The target was a bacterial protein containing a transcriptional coactivator p15 (PC4) C-terminal domain. The site, approached here by an antibody Fv, lay mostly on strands and their adjoining loops, with exposed hydrophobic side chains among acidic and basic ones.

Target sequence: MSESIDDLTVEYEENGQVILKELGKIVLSKGAWTTILFRYQEWKPQTSSYGPDKYVIRRYKKVGGEYRQQSKFTISSADQARKIVDALQTWIGEAGQEK

Starting Fv: VH: EVQLVQSGAEVKKPGASVKVSCKASGYNFEDYIIHWVRQAPGQGLEWIGGILLINDSTYYRRKFQGRVTMTADTSTSTVYMELSSLRSEDTAVYYCARFPHHNGRIKDNNDYWGQGTLVTVSS VL: DVQVTQSPSSLSASVGDRVTITCRSSQSAVKKKGIYFLSWYLHKPGKAPQLLIYDASTRYSGVPDRFSGSGSGTDFTLTISSLQPEDFATYYCLQLEPMLDTFGQGTKVEIK

In silico complex, binder last:
Amino acid sequence: MSESIDDLTVEYEENGQVILKELGKIVLSKGAWTTILFRYQEWKPQTSSYGPDKYVIRRYKKVGGEYRQQSKFTISSADQARKIVDALQTWIGEAGQEK
Amino acid sequence: EVQLVQSGAEVKKPGASVKVSCKASGYNFEDYIIHWVRQAPGQGLEWIGGILLINDSTYYRRKFQGRVTMTADTSTSTVYMELSSLRSEDTAVYYCARFPHHNGRIKDNNDYWGQGTLVTVSS
Amino acid sequence: DVQVTQSPSSLSASVGDRVTITCRSSQSAVKKKGIYFLSWYLHKPGKAPQLLIYDASTRYSGVPDRFSGSGSGTDFTLTISSLQPEDFATYYCLQLEPMLDTFGQGTKVEIK
Repeated sequence: MSESIDDLTVEYEENGQVILKELGKIVLSKGAWTTILFRYQEWKPQTSSYGPDKYVIRRYKKVGGEYRQQSKFTISSADQARKIVDALQTWIGEAGQEK
Repeated sequence: EVQLVQSGAEVKKPGASVKVSCKASGYNFEDYIIHWVRQAPGQGLEWIGGILLINDSTYYRRKFQGRVTMTADTSTSTVYMELSSLRSEDTAVYYCARFPHHNGRIKDNNDYWGQGTLVTVSS
Repeated sequence: DVQVTQSPSSLSASVGDRVTITCRSSQSAVKKKGIYFLSWYLHKPGKAPQLLIYDASTRYSGVPDRFSGSGSGTDFTLTISSLQPEDFATYYCLQLEPMLDTFGQGTKVEIK
């Protein structure tokens, strides 16, 4: 368990190999719930290389001075990310219009 | 106490799919990899793949790619392995397991196996 | 993909014999920090595999002293110093390449 937001990571090592390589971390909100967007790549053992960018949104709750992950949502590709961005941008634009 | 409890035996016809569950208890589910291993009658142990539960990343042996899907439900601490386009050669006992490993923060020396699930593929 | 080959495929031995099983990998198992992530398992019909040795040479909790593991690089050995009746089983090595783990084909140990 991590005691500060700076310690929260998606990076994961297994037996000396970094399996999930963290490339970026953006804190989206703080408070009773902390929401973080991570950018990462997965190790591909068959090719001994890292795959394309993936993204995950993780939500944490601070309990007893420690952050505990409560939920996650994985965005498996840039194309999937683009669809989400486009949809949200459309709805945000609609909210600015009188209906 | 750590336990891995698997779903019951299945009988399937060729061309069907099977989904085996593995419910974990007694540890922090998302800190580990769950592996799947099978043994066909008269054959050796064969590693199928694994799922890294911190973000549901999956890794499959090449011979199973395209036919196997591993998923997890964090709310029930359960991993699923689905094998599609079943053939008679897929008749086996299927195990979920957690191996000793070092994940960069801790070294966990424990080895836990589910009880096994017999999947029979027959006409 | 890593290929892992055990030798012999089967053997017959008497109680009290010293038994040696080898495991050879097609790729070096040298890992960071000098640890070889290779395990040895015992498997009996109707039971889940039982871990004997991990990290090439470390005995798992509760495993008798007659079992030992050794080796480095591509070549690893399981030794049973004095075979007991309960040691009749099939033995497997498992090379833990992160997220591409590979079992050897197995060695069946039969009691004469």

All structures and outcomes described here were computed, and none was measured experimentally. Binder residues carry HC or LC for the heavy or light chain, and unprefixed residues belong to the target. Numbering is sequential along each chain.

At the start, CDR-H2 lay against Y12, I19 and L20 and made polar contacts with E42, R58 and K72. CDR-H1 reached E14, Q69 and K72, CDR-H3 and CDR-L1 met at the N15 loop, and CDR-L3 covered Q17, I19 and P45. Each variant was compared with the baseline, the best design up to that point.

Round 1 combined HC E30L/I54L with LC L100R, and predicted binding was about the same. HC L30 gave up the salt bridge to K72 but packed against Q69 and S71, while HC L54 settled onto V10, Y12 and L20. LC R100 lost the leucine's contact with P45. New packing and a salt bridge from HC D31 to R58 may have offset the losses. The starting design remained the baseline.

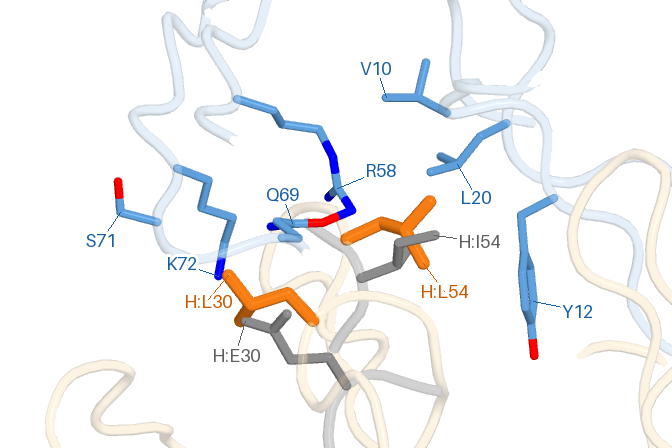
HC I54L and HC E30L, with old side chains in gray, new ones in orange, and target residues including Y12, L20, R58, Q69 and K72 in blue. The close-ups each come from a single predicted structure, whose polar contacts are dashed; the text follows the consensus of the predictions, so the two can differ.

In round 2, HC K107P made no appreciable difference in silico. Neither lysine nor proline at this CDR-H3 position held a lasting contact with the target, and the replacement was not kept.

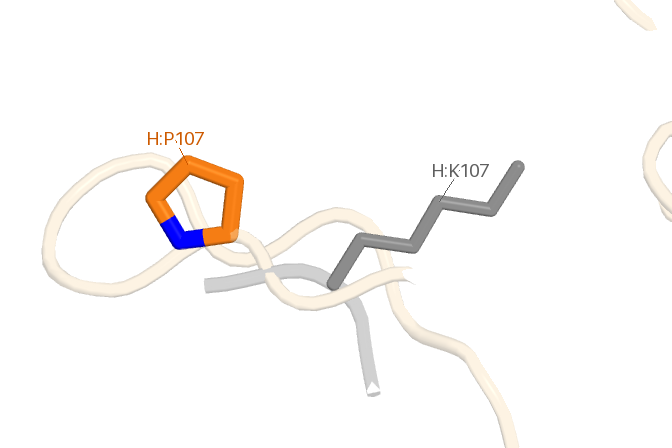
HC K107P, with no target residue near enough to be drawn.

Round 3, HC I54Q with LC K32L/F37N, gave a poorer predicted binder. The complex could not be modelled with confidence, so there were no reliable new contacts to interpret. The original residues had engaged R58, G16 and N15, respectively, but no single replacement could be blamed.

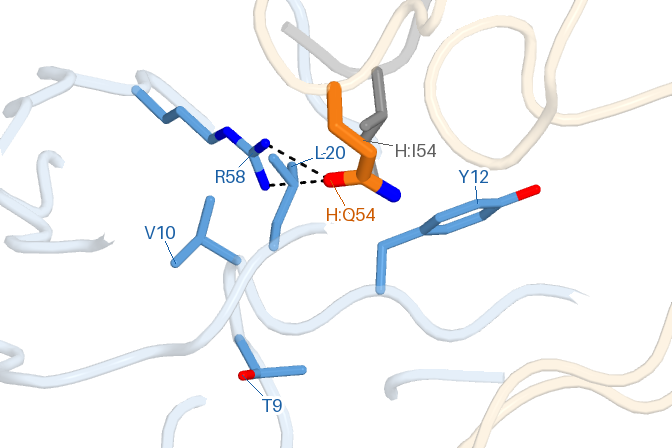
HC I54Q with target V10, Y12, L20 and R58.

HC N55S/N103F and LC F37Y, in round 4, performed on a par with the baseline and were set aside. HC S55 exchanged L20 for Y40 and a hydrogen bond to E42, HC F103 spread over T9, V10 and Y12, and LC Y37 reached G16 as well as N15. However, HC H102 lost its backbone hydrogen bonds to N15, so gains and losses may have cancelled.

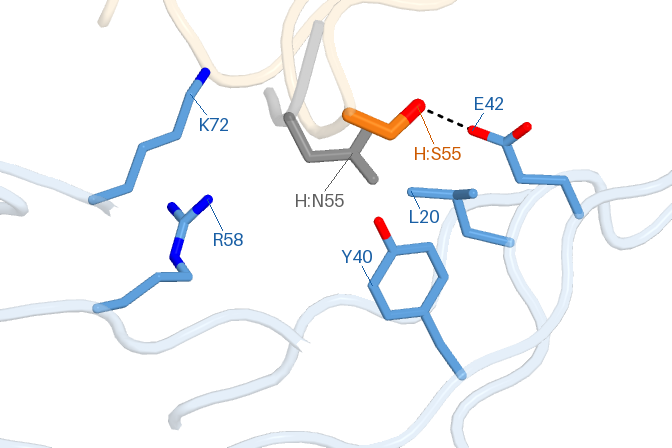
HC N55S with target L20, Y40, E42, R58 and K72.

Round 5 tested HC L52I alone, and it outperformed the baseline in silico. The CDR-H2 leucine had rested on Y12 and L20; isoleucine kept both and added I19. Moving the branch closer to the backbone probably fitted this hydrophobic patch better without adding bulk. Although the backbone hydrogen bond from HC Y60 to Q46 disappeared, this became the baseline.

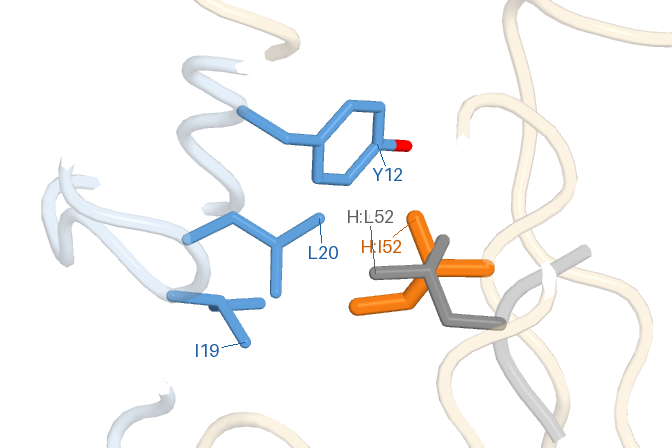
HC L52I with target Y12, I19 and L20.

With HC E30Q/P100S/H101Q in round 6, predicted binding was weaker. HC Q30 hydrogen-bonded to Q69 and K72, and HC Q101 to Y12, while HC S100 lost the proline's glancing contact with N15. HC I33 also came off E14. Removing the proline might have loosened CDR-H3, but the contacts did not single out a cause.

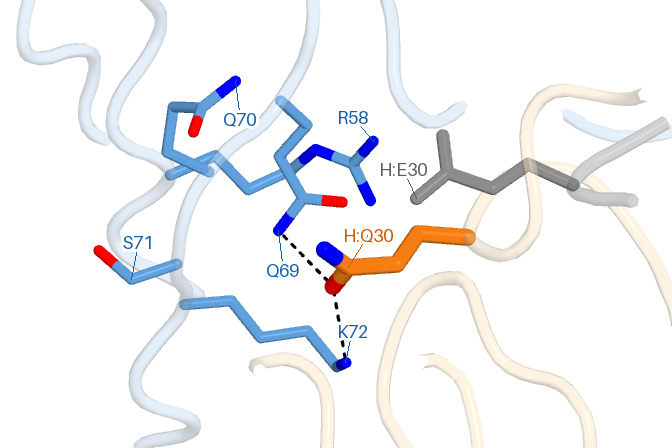
HC E30Q with target R58, Q69, S71 and K72.

Round 7 introduced HC G104L and left predicted binding essentially unchanged. Where glycine had only grazed E13, leucine packed against it and made a backbone hydrogen bond. Packing of HC I33 on E14 and HC N103 on Y12 was lost, suggesting that the interface had merely been rearranged. The glycine stayed.

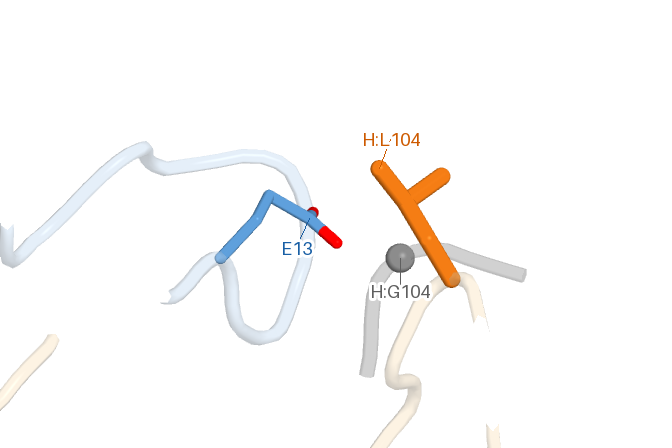
HC G104L with target E13.

In round 8, HC I33L/I54L with LC L100D underperformed in silico. HC I33 had lain against Y12 and E14, whereas leucine scarcely reached Y12. LC D100 no longer touched P45, whose nonpolar ring offers little to a carboxylate. HC L54 retained V10 and the backbone bond to R58, making the other replacements likelier causes, though neither was isolated.

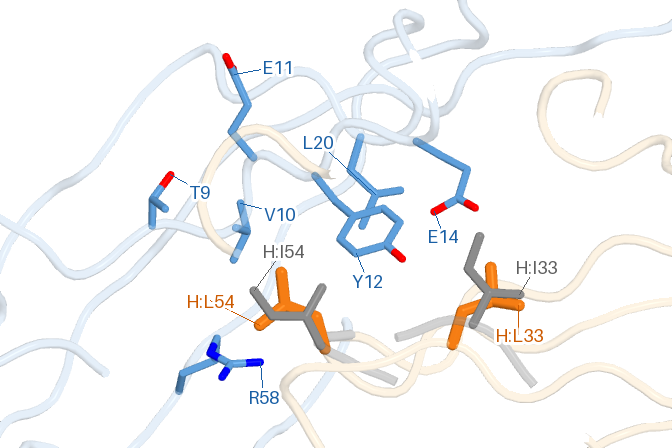
HC I54L and HC I33L with target V10, Y12, E14, L20 and R58.

HC S57R, in round 9, was a poorer predicted binder. Serine had hydrogen-bonded to E42; arginine formed a salt bridge there and reached the W43 backbone, but also brought its positive charge close to K44. Meanwhile HC I52 lost L20 and HC Y59 lost I19. Repulsion and disturbed packing plausibly cost more than the new ion pair returned.

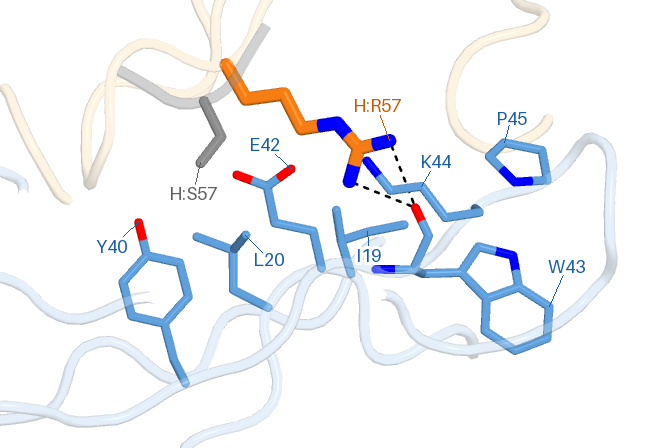
HC S57R with target I19, L20, E42, W43 and K44.

Round 10 joined HC E30L to LC P98A/L100K, with little change in predicted binding. HC L30 lost the hydrogen bond to Q69, and LC A98 kept Q17 but not I19. LC K100 still lay on P45, presumably through its aliphatic stem. The losses seemed tolerable, but nothing was carried forward.

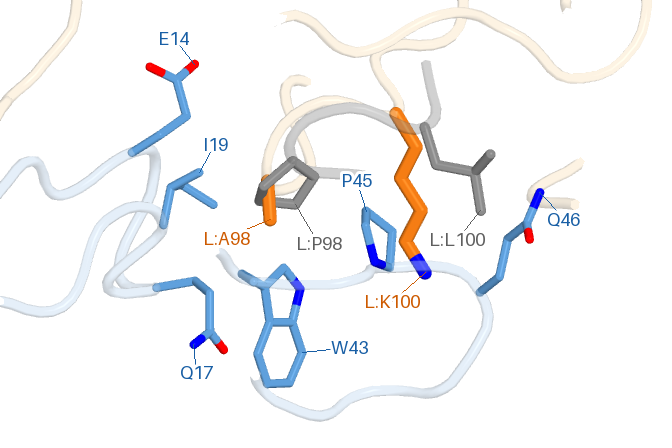
LC P98A/L100K with target Q17, I19, P45 and Q46.

LC F37Y alone, in round 11, roughly matched the baseline in silico. Either ring packed against N15, and the added hydroxyl found no partner on the target. Phenylalanine was retained.

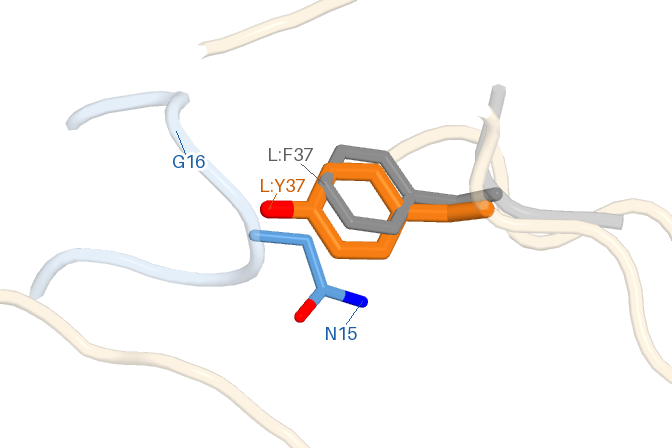
LC F37Y with target N15 and G16.

Round 12 took HC N55S by itself, and predicted binding was stronger. Asparagine had touched L20 and hydrogen-bonded to Y40; serine packed against Y40 and made a backbone hydrogen bond to T74. The smaller residue may have let CDR-H2 sit more snugly against the strands. That bond was absent in round 4, where serine came with other replacements and without HC I52, so its benefit appeared to depend on context. The baseline now carried HC L52I/N55S.

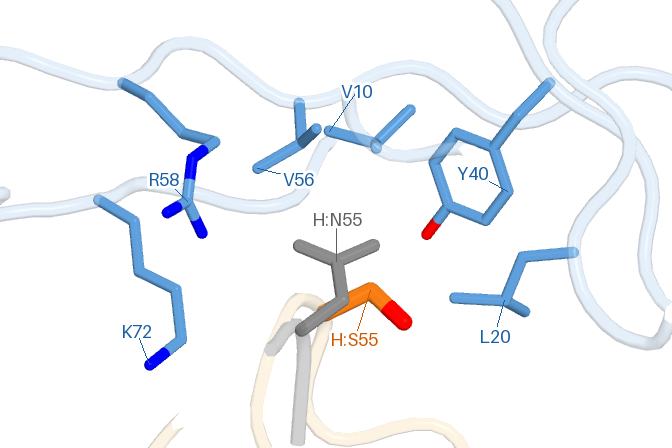
HC N55S with target V10, L20, Y40, R58 and K72.

In round 13, HC D56W underperformed by a wide margin in silico. Tryptophan still lay against K72 but could not replace the aspartate's salt bridge. Next door, HC S55 lost Y40 and T74, and HC I54 lost V10. The large ring probably displaced this stretch of loop as well as removing its charge pairing.

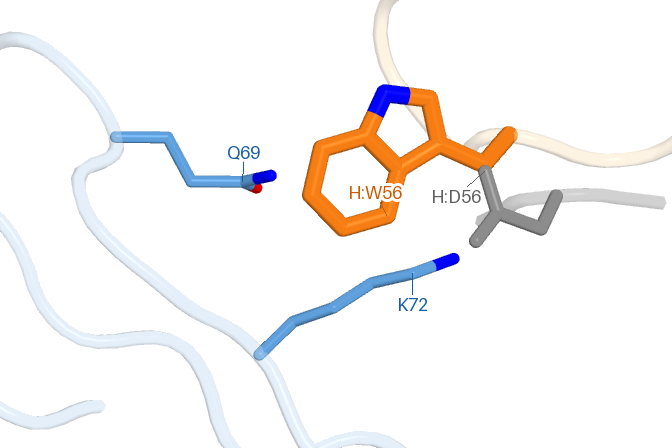
HC D56W with target Q69 and K72.

HC Y59R, in round 14, made predicted binding far weaker. Tyrosine had packed against I19 and P45 while hydrogen-bonding to the W43 backbone. Arginine kept that bond and gained a salt bridge to E42, but the packing went, as did the bond from HC S55 to T74. Charge pairing with E42 was apparently no substitute for an aromatic ring on this nonpolar surface.

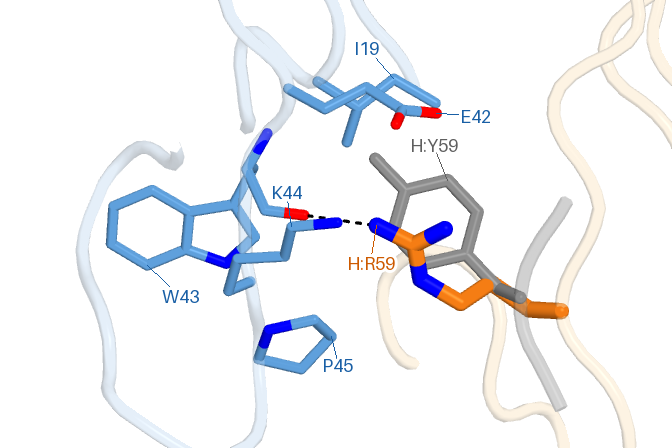
HC Y59R with target I19, E42, W43 and P45.

Round 15 brought together HC Y32H/H102G and LC V30Y, yielding a better predicted binder and a new baseline. In CDR-L1, valine had only brushed N15, whereas tyrosine packed against it and hydrogen-bonded to its backbone. HC G102 kept part of the histidine's backbone bonding to N15. HC H32 remained marginal to Y12, although neighbouring HC D31 gained a backbone hydrogen bond there. The tyrosine offered an attractive explanation, but the gain could be assigned only to the set.

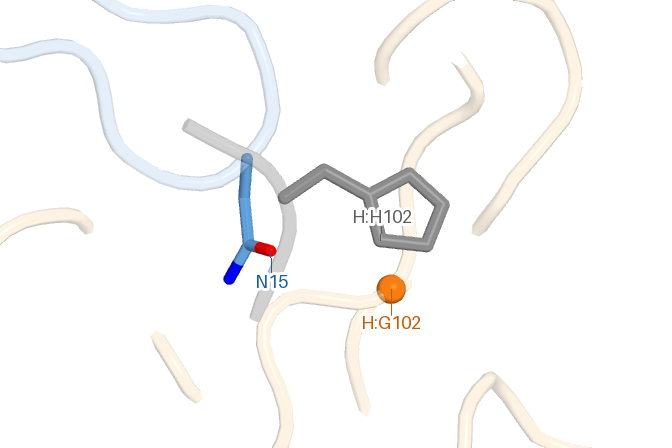
HC H102G with target N15, the old binder superimposed on the new pose.

Round 16 tested HC E30Q alone, and it underperformed in silico. In this baseline the glutamate formed a salt bridge with R58 and packed against Q69. Glutamine hardly reached either, and HC D31 lost its bond to Y12. The charge probably helped in this pose, though it was not a general requirement, since leucine had been tolerated in combinations on earlier baselines.

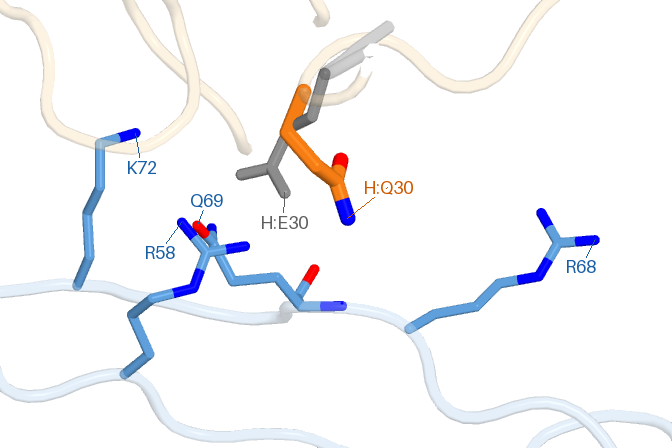
HC E30Q with target R58, R68, Q69 and K72.

The best design overall was that of round 15, carrying HC Y32H/L52I/N55S/H102G and LC V30Y. It was a far better predicted binder than the start, and its interface was modelled with confidence.

Final Fv: VH: EVQLVQSGAEVKKPGASVKVSCKASGYNFEDHIIHWVRQAPGQGLEWIGGIILISDSTYYRRKFQGRVTMTADTSTSTVYMELSSLRSEDTAVYYCARFPHGNGRIKDNNDYWGQGTLVTVSS VL: DVQVTQSPSSLSASVGDRVTITCRSSQSAYKKKGIYFLSWYLHKPGKAPQLLIYDASTRYSGVPDRFSGSGSGTDFTLTISSLQPEDFATYYCLQLEPMLDTFGQGTKVEIK

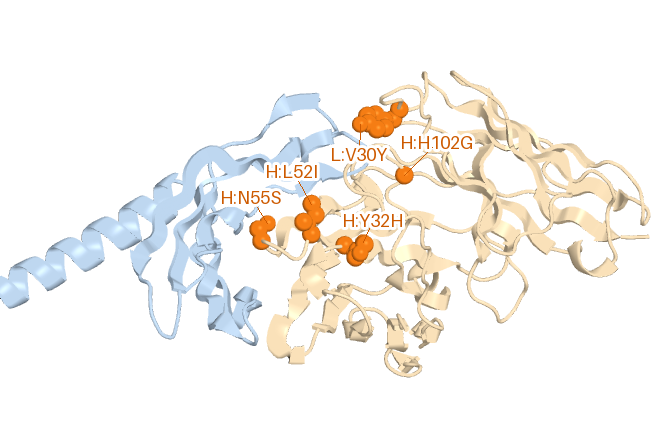
The whole final complex, with the target in pale blue, the binder in pale orange and side chains differing from the start as orange spheres.

Against this target, the predictions favored an interface built around CDR-H2: isoleucine at HC 52 on Y12, I19 and L20, a small serine at HC 55 beside Y40, aspartate at HC 56 paired with K72, serine at HC 57 against E42, and tyrosine at HC 59 across I19 and P45. Around that core, they preferred glutamate to glutamine at HC 30. Support for isoleucine at HC 33, tyrosine at LC 30 and a side chain at LC 100 able to cover P45 was less direct, coming only from combined replacements. Extra bulk in CDR-H3 brought no evident gain. The predictions argued against tryptophan in place of the acid facing K72, and against arginines that reached E42 at the expense of hydrophobic packing.